# A nanobody against the ArsD repressor

The target is the arsenical resistance operon transcriptional repressor ArsD from Lentisphaerota.

Target sequence: MKTLKIYDPPMCCSTGVCGPSVNSELVSFAGTVNGLKKAGINVERYNLSQQPQAFVMNPEVQRFLKEKGQQGLPIIFFNDDVAFEGRYPSRQELLDIVNIDSFPSENCKCKEGSKCCSGN

Starting nanobody, numbered sequentially along the chain: EVQLQASGGGLVQPGGSLRLSCAASGIPIRENTMSWYRQAPGKQREVVATIFSNGLIVYQDSVEGRFTISRDMAKNTVYLQMNSLKPEDTAVYFCNAFDEDEPSQQYWGQGTQVTVSS

Computed backbone of the complex, before any changes:
């Protein structure tokens, strides 16, 4: 079973919208994670201020905190291997790591003027 | 046998202060993750403040700047200094010890009631 485990730094919410501040990186990441959940990826997501016990329950995370402190977060695992540290991956980086090519609504052939393939 | 005894709750006016204490026996607080949780009526229990074995301290956003968690290693006791108290802080407060060597084991103290009202 494919499992993504995400350990966030302290934050009030994982959506990137907390009071007057908006973190567009976190908003984008939360959207990608939600898509992965809908595609059947098992996702566990914890933040240090709200789920501190999860950080202690994983010996690799506990050691990471001891060595790097909270400034080294996030740390992200795929199937118990570290996939990313210190930054949030892009949508494509996440898709590549979990090897999901079957997002059915995003599979289109690009043609001039089409919006479905307008990425750069 | 691990025991956590929480005390220091009471009734206080808005803007007031309380200091909660959690005396631990059977488990060294220095080597474990210690937390204060609270549960208001009709709400889920939530973590308020945590101090990890390495000394890292993390607070819930709503209490940061007002609450201070600390440890007295000689007394094996964890404290929660609560300043600038608000009616929204009204809850039963619990201390928690999480055994870092046995991750499925955690220990809870009995709750102490904090009531903030005019």
């Amino acid at each position: 079973m494919k499992t993504l485990k995400i350990y966030d730094p302290p934050m009030c919410c994982s959506t990137g919208v907390c009071g007057p501040s908006v973190n567009s990186e976190l908003v984008s990441f939360a959207g990608t994670v939600n898509g992965l959940k809908k595609a059947g990826i098992n996702v566990e997501r914890y933040n240090l201020s709200q789920q501190p016990q999860a950080f202690v329950m994983n010996p690799e995370v506990q050691r990471f905190l001891k060595e790097k402190g909270q400034q080294g977060l996030p740390i992200i695992f795929f199937n118990d291997d570290v996939a990313f540290e210190g930054r949030y991956p892009s949508r494509q980086e996440l898709l590549d790591i979990v090897n999901i090519d079957s997002f059915p609504s995003e599979n289109c052939k690009c043609k001039e003027g089409s919006k479905c393939c307008s990425g750069n | 046998e691990v025991q956590l005894q929480a005390s220091g709750g009471g009734l206080v006016q808005p803007g007031g202060s309380l200091r909660l204490s959690c005396a631990a026996s059977g488990i060294p607080i220095r080597e474990n993750t210690m937390s204060w949780y609270r549960q208001a009526p009709g709400k889920q229990r939530e973590v308020v403040a945590t101090i990890f074995s390495n000394g890292l301290i993390v607070y819930q956003d709503s209490v940061e700047g007002r609450f201070t968690i600390s440890r007295d290693m000689a007394k094996n006791t964890v404290y929660l200094q609560m300043n600038s108290l608000k009616p929204e802080d009204t809850a039963v407060y619990f201390c928690n010890a999480f055994d870092e060597d046995e991750p499925s084991q955690q220990y809870w103290g009995q709750g102490t009631q904090v009531t903030v009202s005019s």

All structures and changes in binding described here are computational predictions, and none has been checked by measurement.

## CDR3 and the neighbouring strands

The first mutant is F98Y, and it is predicted to bind about as well as the parent sequence. In the nanobody's CDR3, F98 rests against the target's helical residues Q53, V56 and M57, while tyrosine keeps only Q53. That the loss costs so little suggests the ring's contacts with V56 and M57 are not essential.

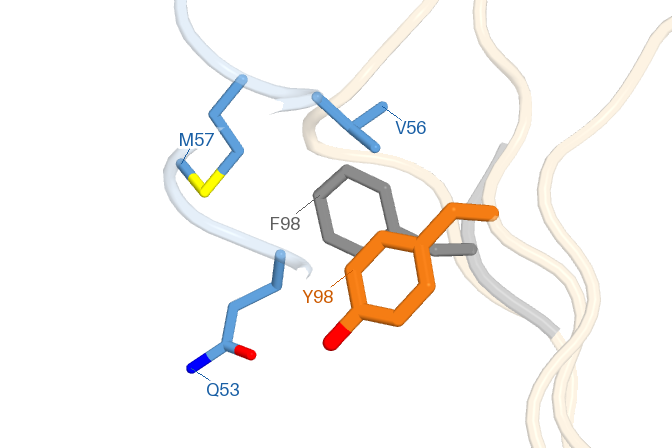
F98Y beside target Q53, V56 and M57, with the old side chain gray, the new one orange and the target's residues blue. In every panel, a dashed line is a polar contact in that particular model; a bond that most other predictions lack is treated as absent in the text.

As far as predicted binding goes, N96R with P103T is very detrimental. In the parent's CDR3, N96 hydrogen-bonds to target Q53 and P103 lies against target M57; the mutant cannot be placed reliably. Arginine may be too long to replace the small amide, or the loop may need proline's rigidity.

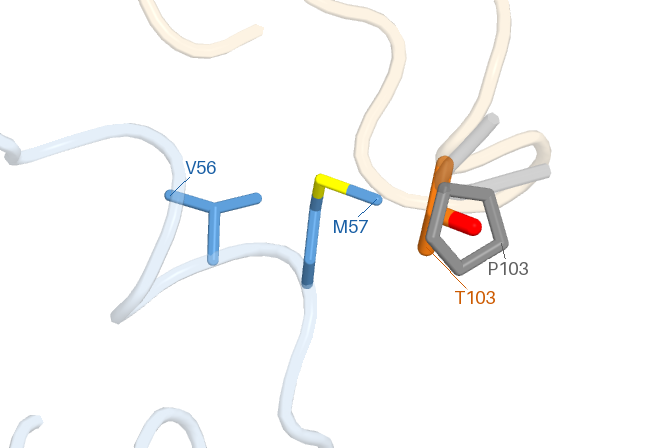
P103T, shown with target V56 and M57.

Benchmarked against the parent sequence, S35R with Y59P ranks far lower for predicted binding. S35 in CDR1 only grazes target P52, as Y59 in CDR2 does target S49, and no dependable binding mode emerges. Arginine could crowd the interface and proline could distort the strand, so even a marginal contact need not mean a free position.

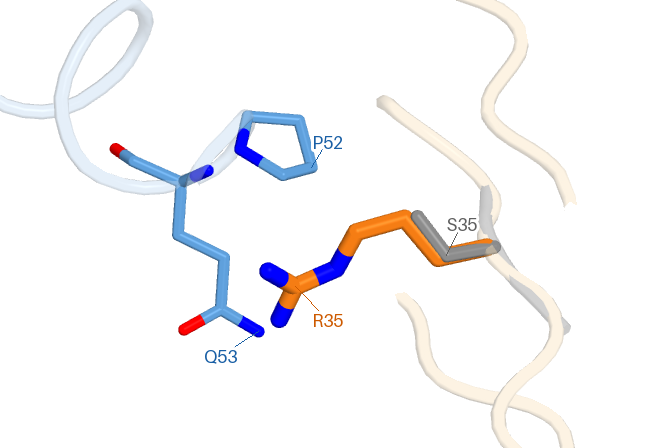
S35R near target P52 and Q53, with the mutant laid onto the earlier design's pose.

## CDR2 and the surface around target P52

For the F52V mutant, predicted affinity falls steeply. The nanobody's F52, in CDR2, spans target L48, P52 and V56, a nonpolar patch where a loop meets a helix. With valine the complex is no longer well defined, plausibly because a short, branched side chain cannot cover that surface.

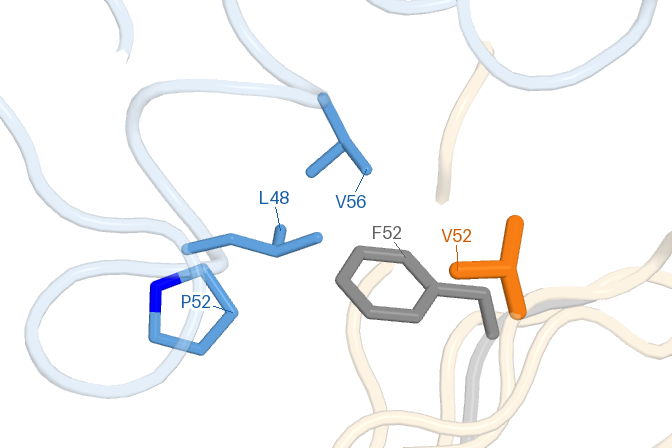
F52V with target L48, P52 and V56.

Next comes L56W with V58A, expected to bind much more weakly than the parent sequence. These CDR2 positions normally sit against the target, L56 on Q70 and V58 on L48 and S49. With one enlarged and the other trimmed, the pose becomes uncertain, and I cannot separate possible crowding from lost packing.

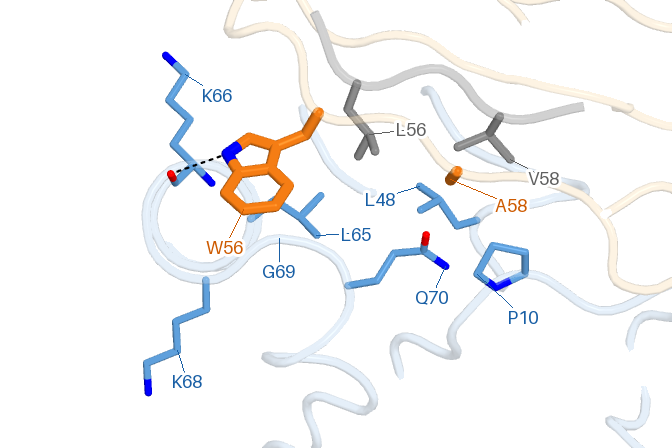
L56W and V58A amid target residues including P10, L48, L65 and Q70.

Combining F52I with Q106H is strongly detrimental to modelled binding. The swaps replace both the ring over target L48, P52 and V56 and a CDR3 glutamine that hydrogen-bonds to target Q53, and no convincing pose results. Isoleucine branches next to the backbone as valine does and may share its problem, though histidine could also contribute.

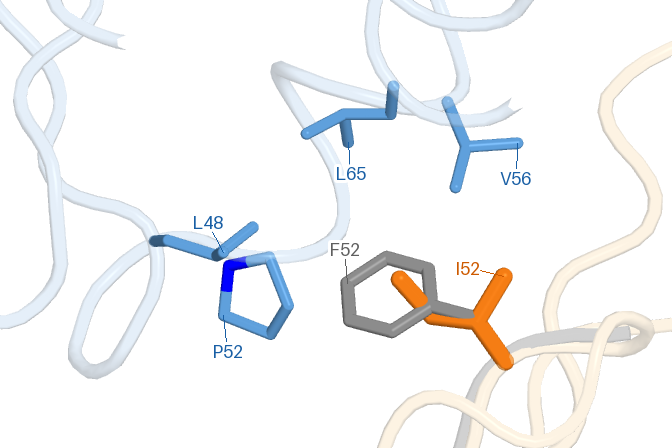
F52I near target L48, P52, V56 and L65, with the mutant laid onto the earlier design's pose.

T50L ranks far below the parent sequence for predicted binding. The small CDR2 threonine sits directly against target P52, and with leucine there the nanobody finds no reliable placement. I suspect there is little spare room, so a more hydrophobic side chain is no help if it is also bigger.

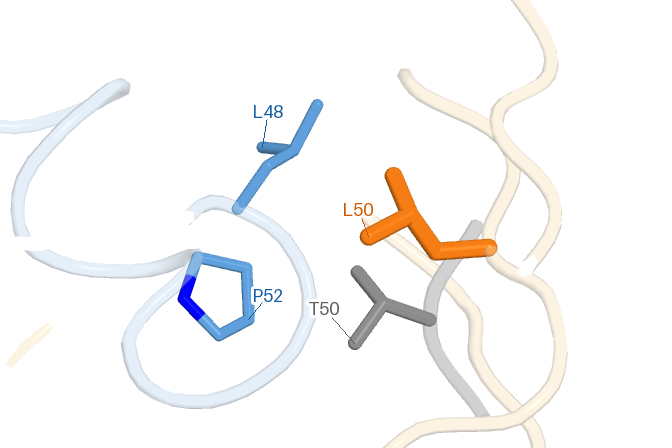
T50L beside target L48 and P52.

## From target Q62 back to the central patch

With E100M, predicted affinity falls. E100 in CDR3 lies against target V56 and Q62, while the methionine mutant has no trustworthy pose. Methionine offers similar reach without the carboxylate, which suggests that a polar tip suits the neighbourhood of Q62.

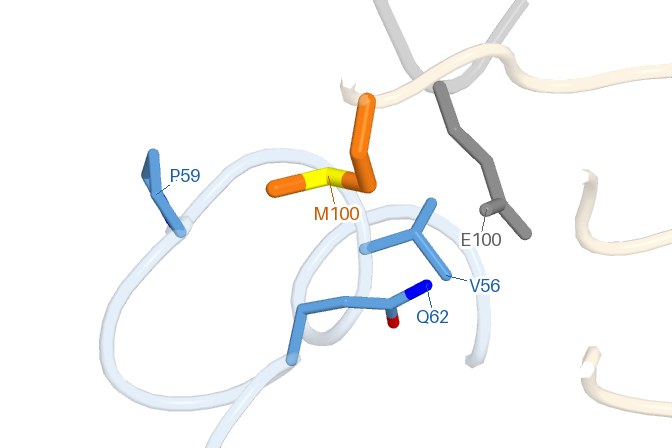
E100M with target V56, P59 and Q62.

The F52L and Y59L mutant is predicted to bind about the same as the parent sequence. L52 keeps target V56 but gives up L48 and P52, and the nanobody's T33 also loses V56; L59 skims target S49 as tyrosine did. The thinner contacts do not explain the level result, but an aromatic ring at 52 is evidently not obligatory. Leucine branches farther from the backbone than valine or isoleucine, which may be easier to accommodate.

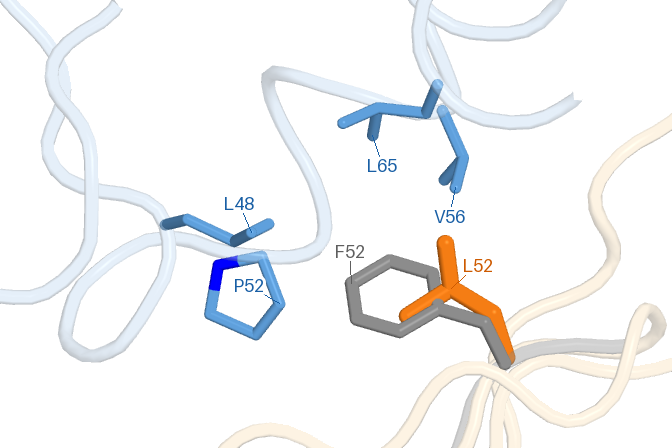
F52L with target L48, P52, V56 and L65.

For computed binding, T50R with N96E is highly detrimental. Charged residues replace the threonine against target P52 and the asparagine bonded to target Q53, and the docking becomes unreliable. A bulky arginine fits the idea of limited room at 50, although glutamate at 96 may be costly too.

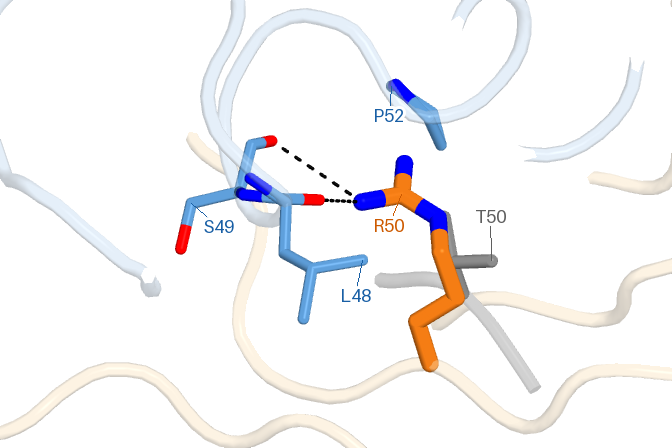
T50R near target L48, S49 and P52.

## CDR1 and target V56

Set against the parent sequence, T33L ranks far higher for predicted binding. T33 in CDR1 touches only target V56, whereas leucine reaches both P52 and V56. Elsewhere, the nanobody's E100 gains a hydrogen bond to target Q62. The longer, wholly nonpolar side chain probably fills space against the helix that threonine left open. This mutant becomes the parent sequence.

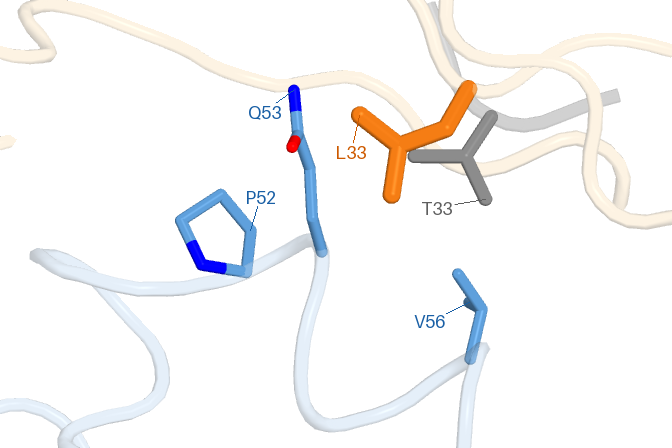
T33L against target P52, Q53 and V56.

For L33V with F98L, predicted affinity drops. V33 keeps target V56 but loses P52, and L98 keeps Q53 and V56 but loses M57. The hydrogen bonds from nanobody N96 to Q53 and from E100 to Q62 also go. In return, E100 forms a salt bridge with target K66, and nanobody V47 and P103 pick up target Q50 and M57. Valine's shorter reach is a plausible cause of the drop, though the swaps are not tested separately.

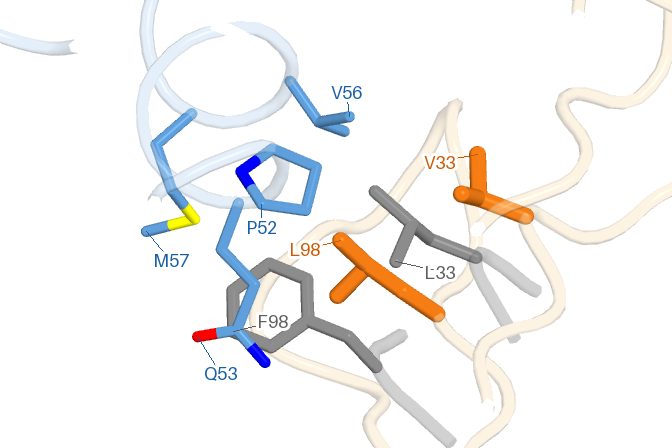
F98L and L33V with target P52, Q53, V56 and M57.

L33I, on its own, is expected to bind far more weakly than the parent sequence. Isoleucine holds target V56 but misses P52, and the framework's D61 stops nestling against target C12. Since the two side chains are isomers, shape is the likely issue. Threonine, valine and isoleucine all branch at the first side-chain carbon, and none reaches P52 from here.

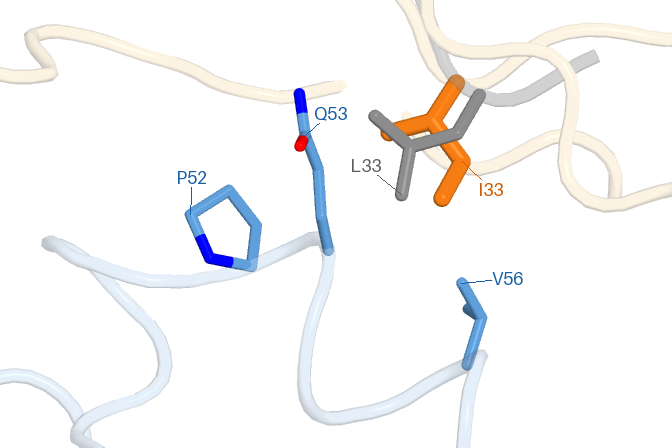
L33I beside target P52, Q53 and V56.

## The CDR2 tip and target L65 and K66

Pairing N54F with F98L is beneficial for predicted binding. N54 in CDR2 hardly reaches target K66, but phenylalanine settles against both L65 and K66, where a leucine and the aliphatic stem of a lysine can suit a ring. The nanobody's F52 and L56 also gain L65, and V47 gains target Q50. L98 retains Q53 and V56 while giving up M57. The new packing points toward F54, without proving which swap is responsible. Both are carried into the parent sequence.

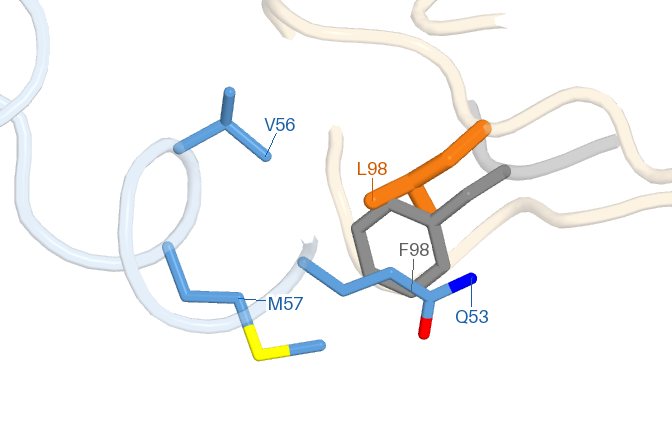
F98L with target Q53, V56 and M57.

Compared with this parent sequence, F54N with Q105P ranks far lower for predicted binding. The restored asparagine loses target L65 and only brushes K66, and nanobody E100 loses its hydrogen bond to target Q62. Position 105 in CDR3 makes no lasting contact as either residue. This supports a role for F54, with the caveat that proline could disturb CDR3 without touching the target.

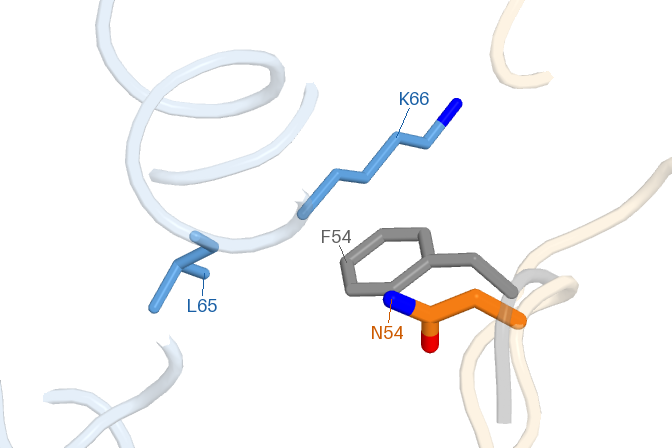
F54N beside target L65 and K66.

## The edges of CDR1 and CDR2

With R30S and N32Y, predicted affinity stays about level. Neither CDR1 position engages the target consistently before or after the swaps, which is presumably why removing a charge and adding a ring make so little difference.

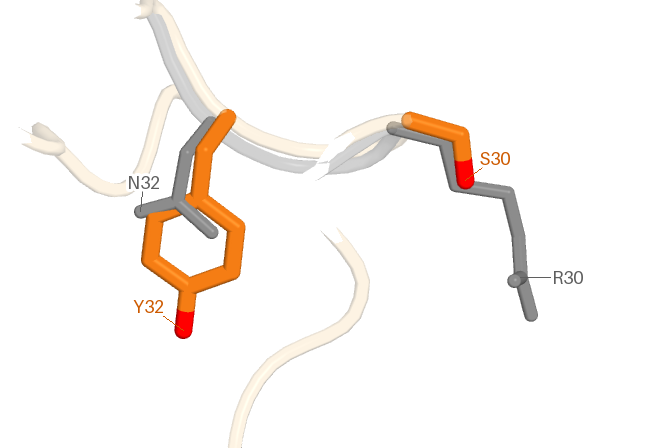
R30S and N32Y, with no target residue close enough to be drawn.

The P28S and I57T mutant is likewise modelled to bind much as the parent sequence does. Position 28 in CDR1 stays clear of the target, and position 57 in CDR2 only skims target Q70 with either side chain. Both appear peripheral enough to accept small polar residues.

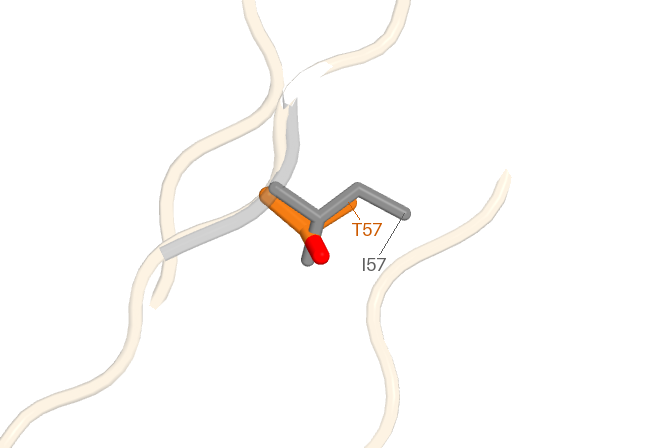
I57T, with no target residue close enough to be drawn.

## Nanobody position 52 and its neighbours

In terms of predicted binding, F52Y with E100D is detrimental. In the current parent, F52 contacts target L48, P52, F55, V56 and L65. Tyrosine adds a hydrogen bond to the backbone of P52 but loses F55 and L65. The shorter D100 still hydrogen-bonds to target Q62 but no longer reaches V56, and nanobody V47 loses target Q50. The extra hydrogen bond apparently does not repay the packing lost across the pair.

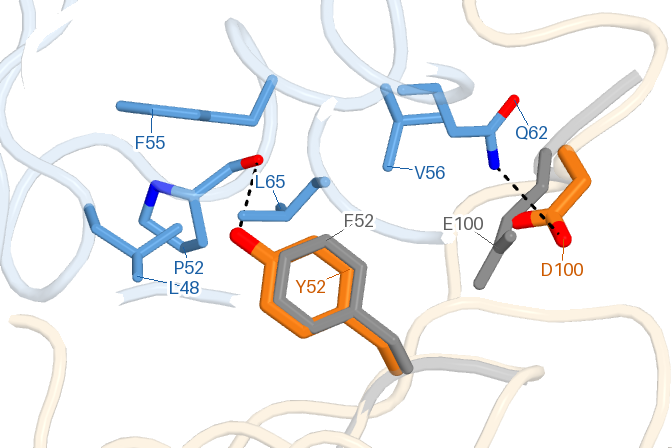
F52Y and E100D with target L48, P52, F55, V56, Q62 and L65.

Measured against the parent sequence only in prediction, L33F with F52S ranks far lower for binding. F33 touches target P52 and V56, where this parent's L33 holds only V56, but S52 makes no stable contact at all. Nanobody L56 trades target L65 for L48, T50 loses P52, and E100 loses its hydrogen bond to Q62. A ring at 33 seems unable to make up for emptying position 52, though its effect alone is unknown.

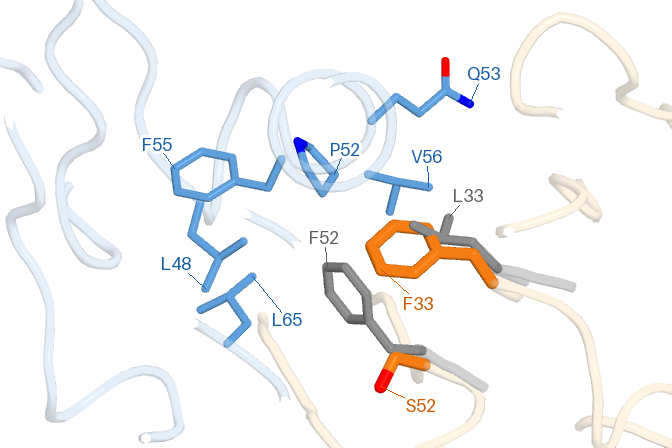
L33F and F52S with target L48, P52, Q53, F55, V56 and L65.

## What the target wants

The best design carries T33L, N54F and F98L. It is predicted to bind far better than the starting nanobody, and its interface is modelled with moderate confidence.

Final sequence: EVQLQASGGGLVQPGGSLRLSCAASGIPIRENLMSWYRQAPGKQREVVATIFSFGLIVYQDSVEGRFTISRDMAKNTVYLQMNSLKPEDTAVYFCNALDEDEPSQQYWGQGTQVTVSS

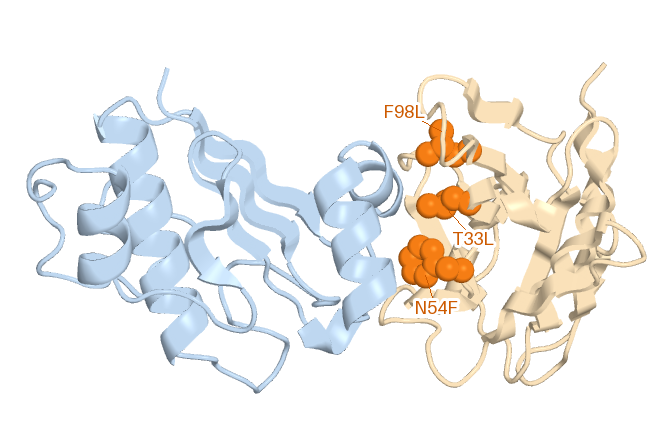
The whole final complex, with the target pale blue, the nanobody pale orange and the side chains that differ from the start as orange spheres.

The predictions favor well-fitted hydrophobic side chains over target L48, P52, F55, V56 and L65. Nanobody position 33 prefers leucine, the clearest single gain. Position 52 is well served by phenylalanine, with leucine tolerated in an earlier double mutant. A phenylalanine at 54 appears to extend the packing to target L65 and K66, supported by the nanobody's L56 and V58. Position 50 favors its small threonine, while 98 looks more forgiving.

Around this core, the models favor keeping polar partners: nanobody Y37, N96 and Q106 for target Q53, and E100 for target Q62. Of these, only E100 is changed in isolation.

The predictions argue against side chains that are small or branched next to the backbone at nanobody positions 33 and 52, extra bulk at 50, and methionine at 100. New prolines at 59 and 105 and arginines at 35 and 96 deserve caution, though each appears only in a double mutant. Positions 28, 30, 32 and 57 tolerate the swaps tried, with no predicted gain.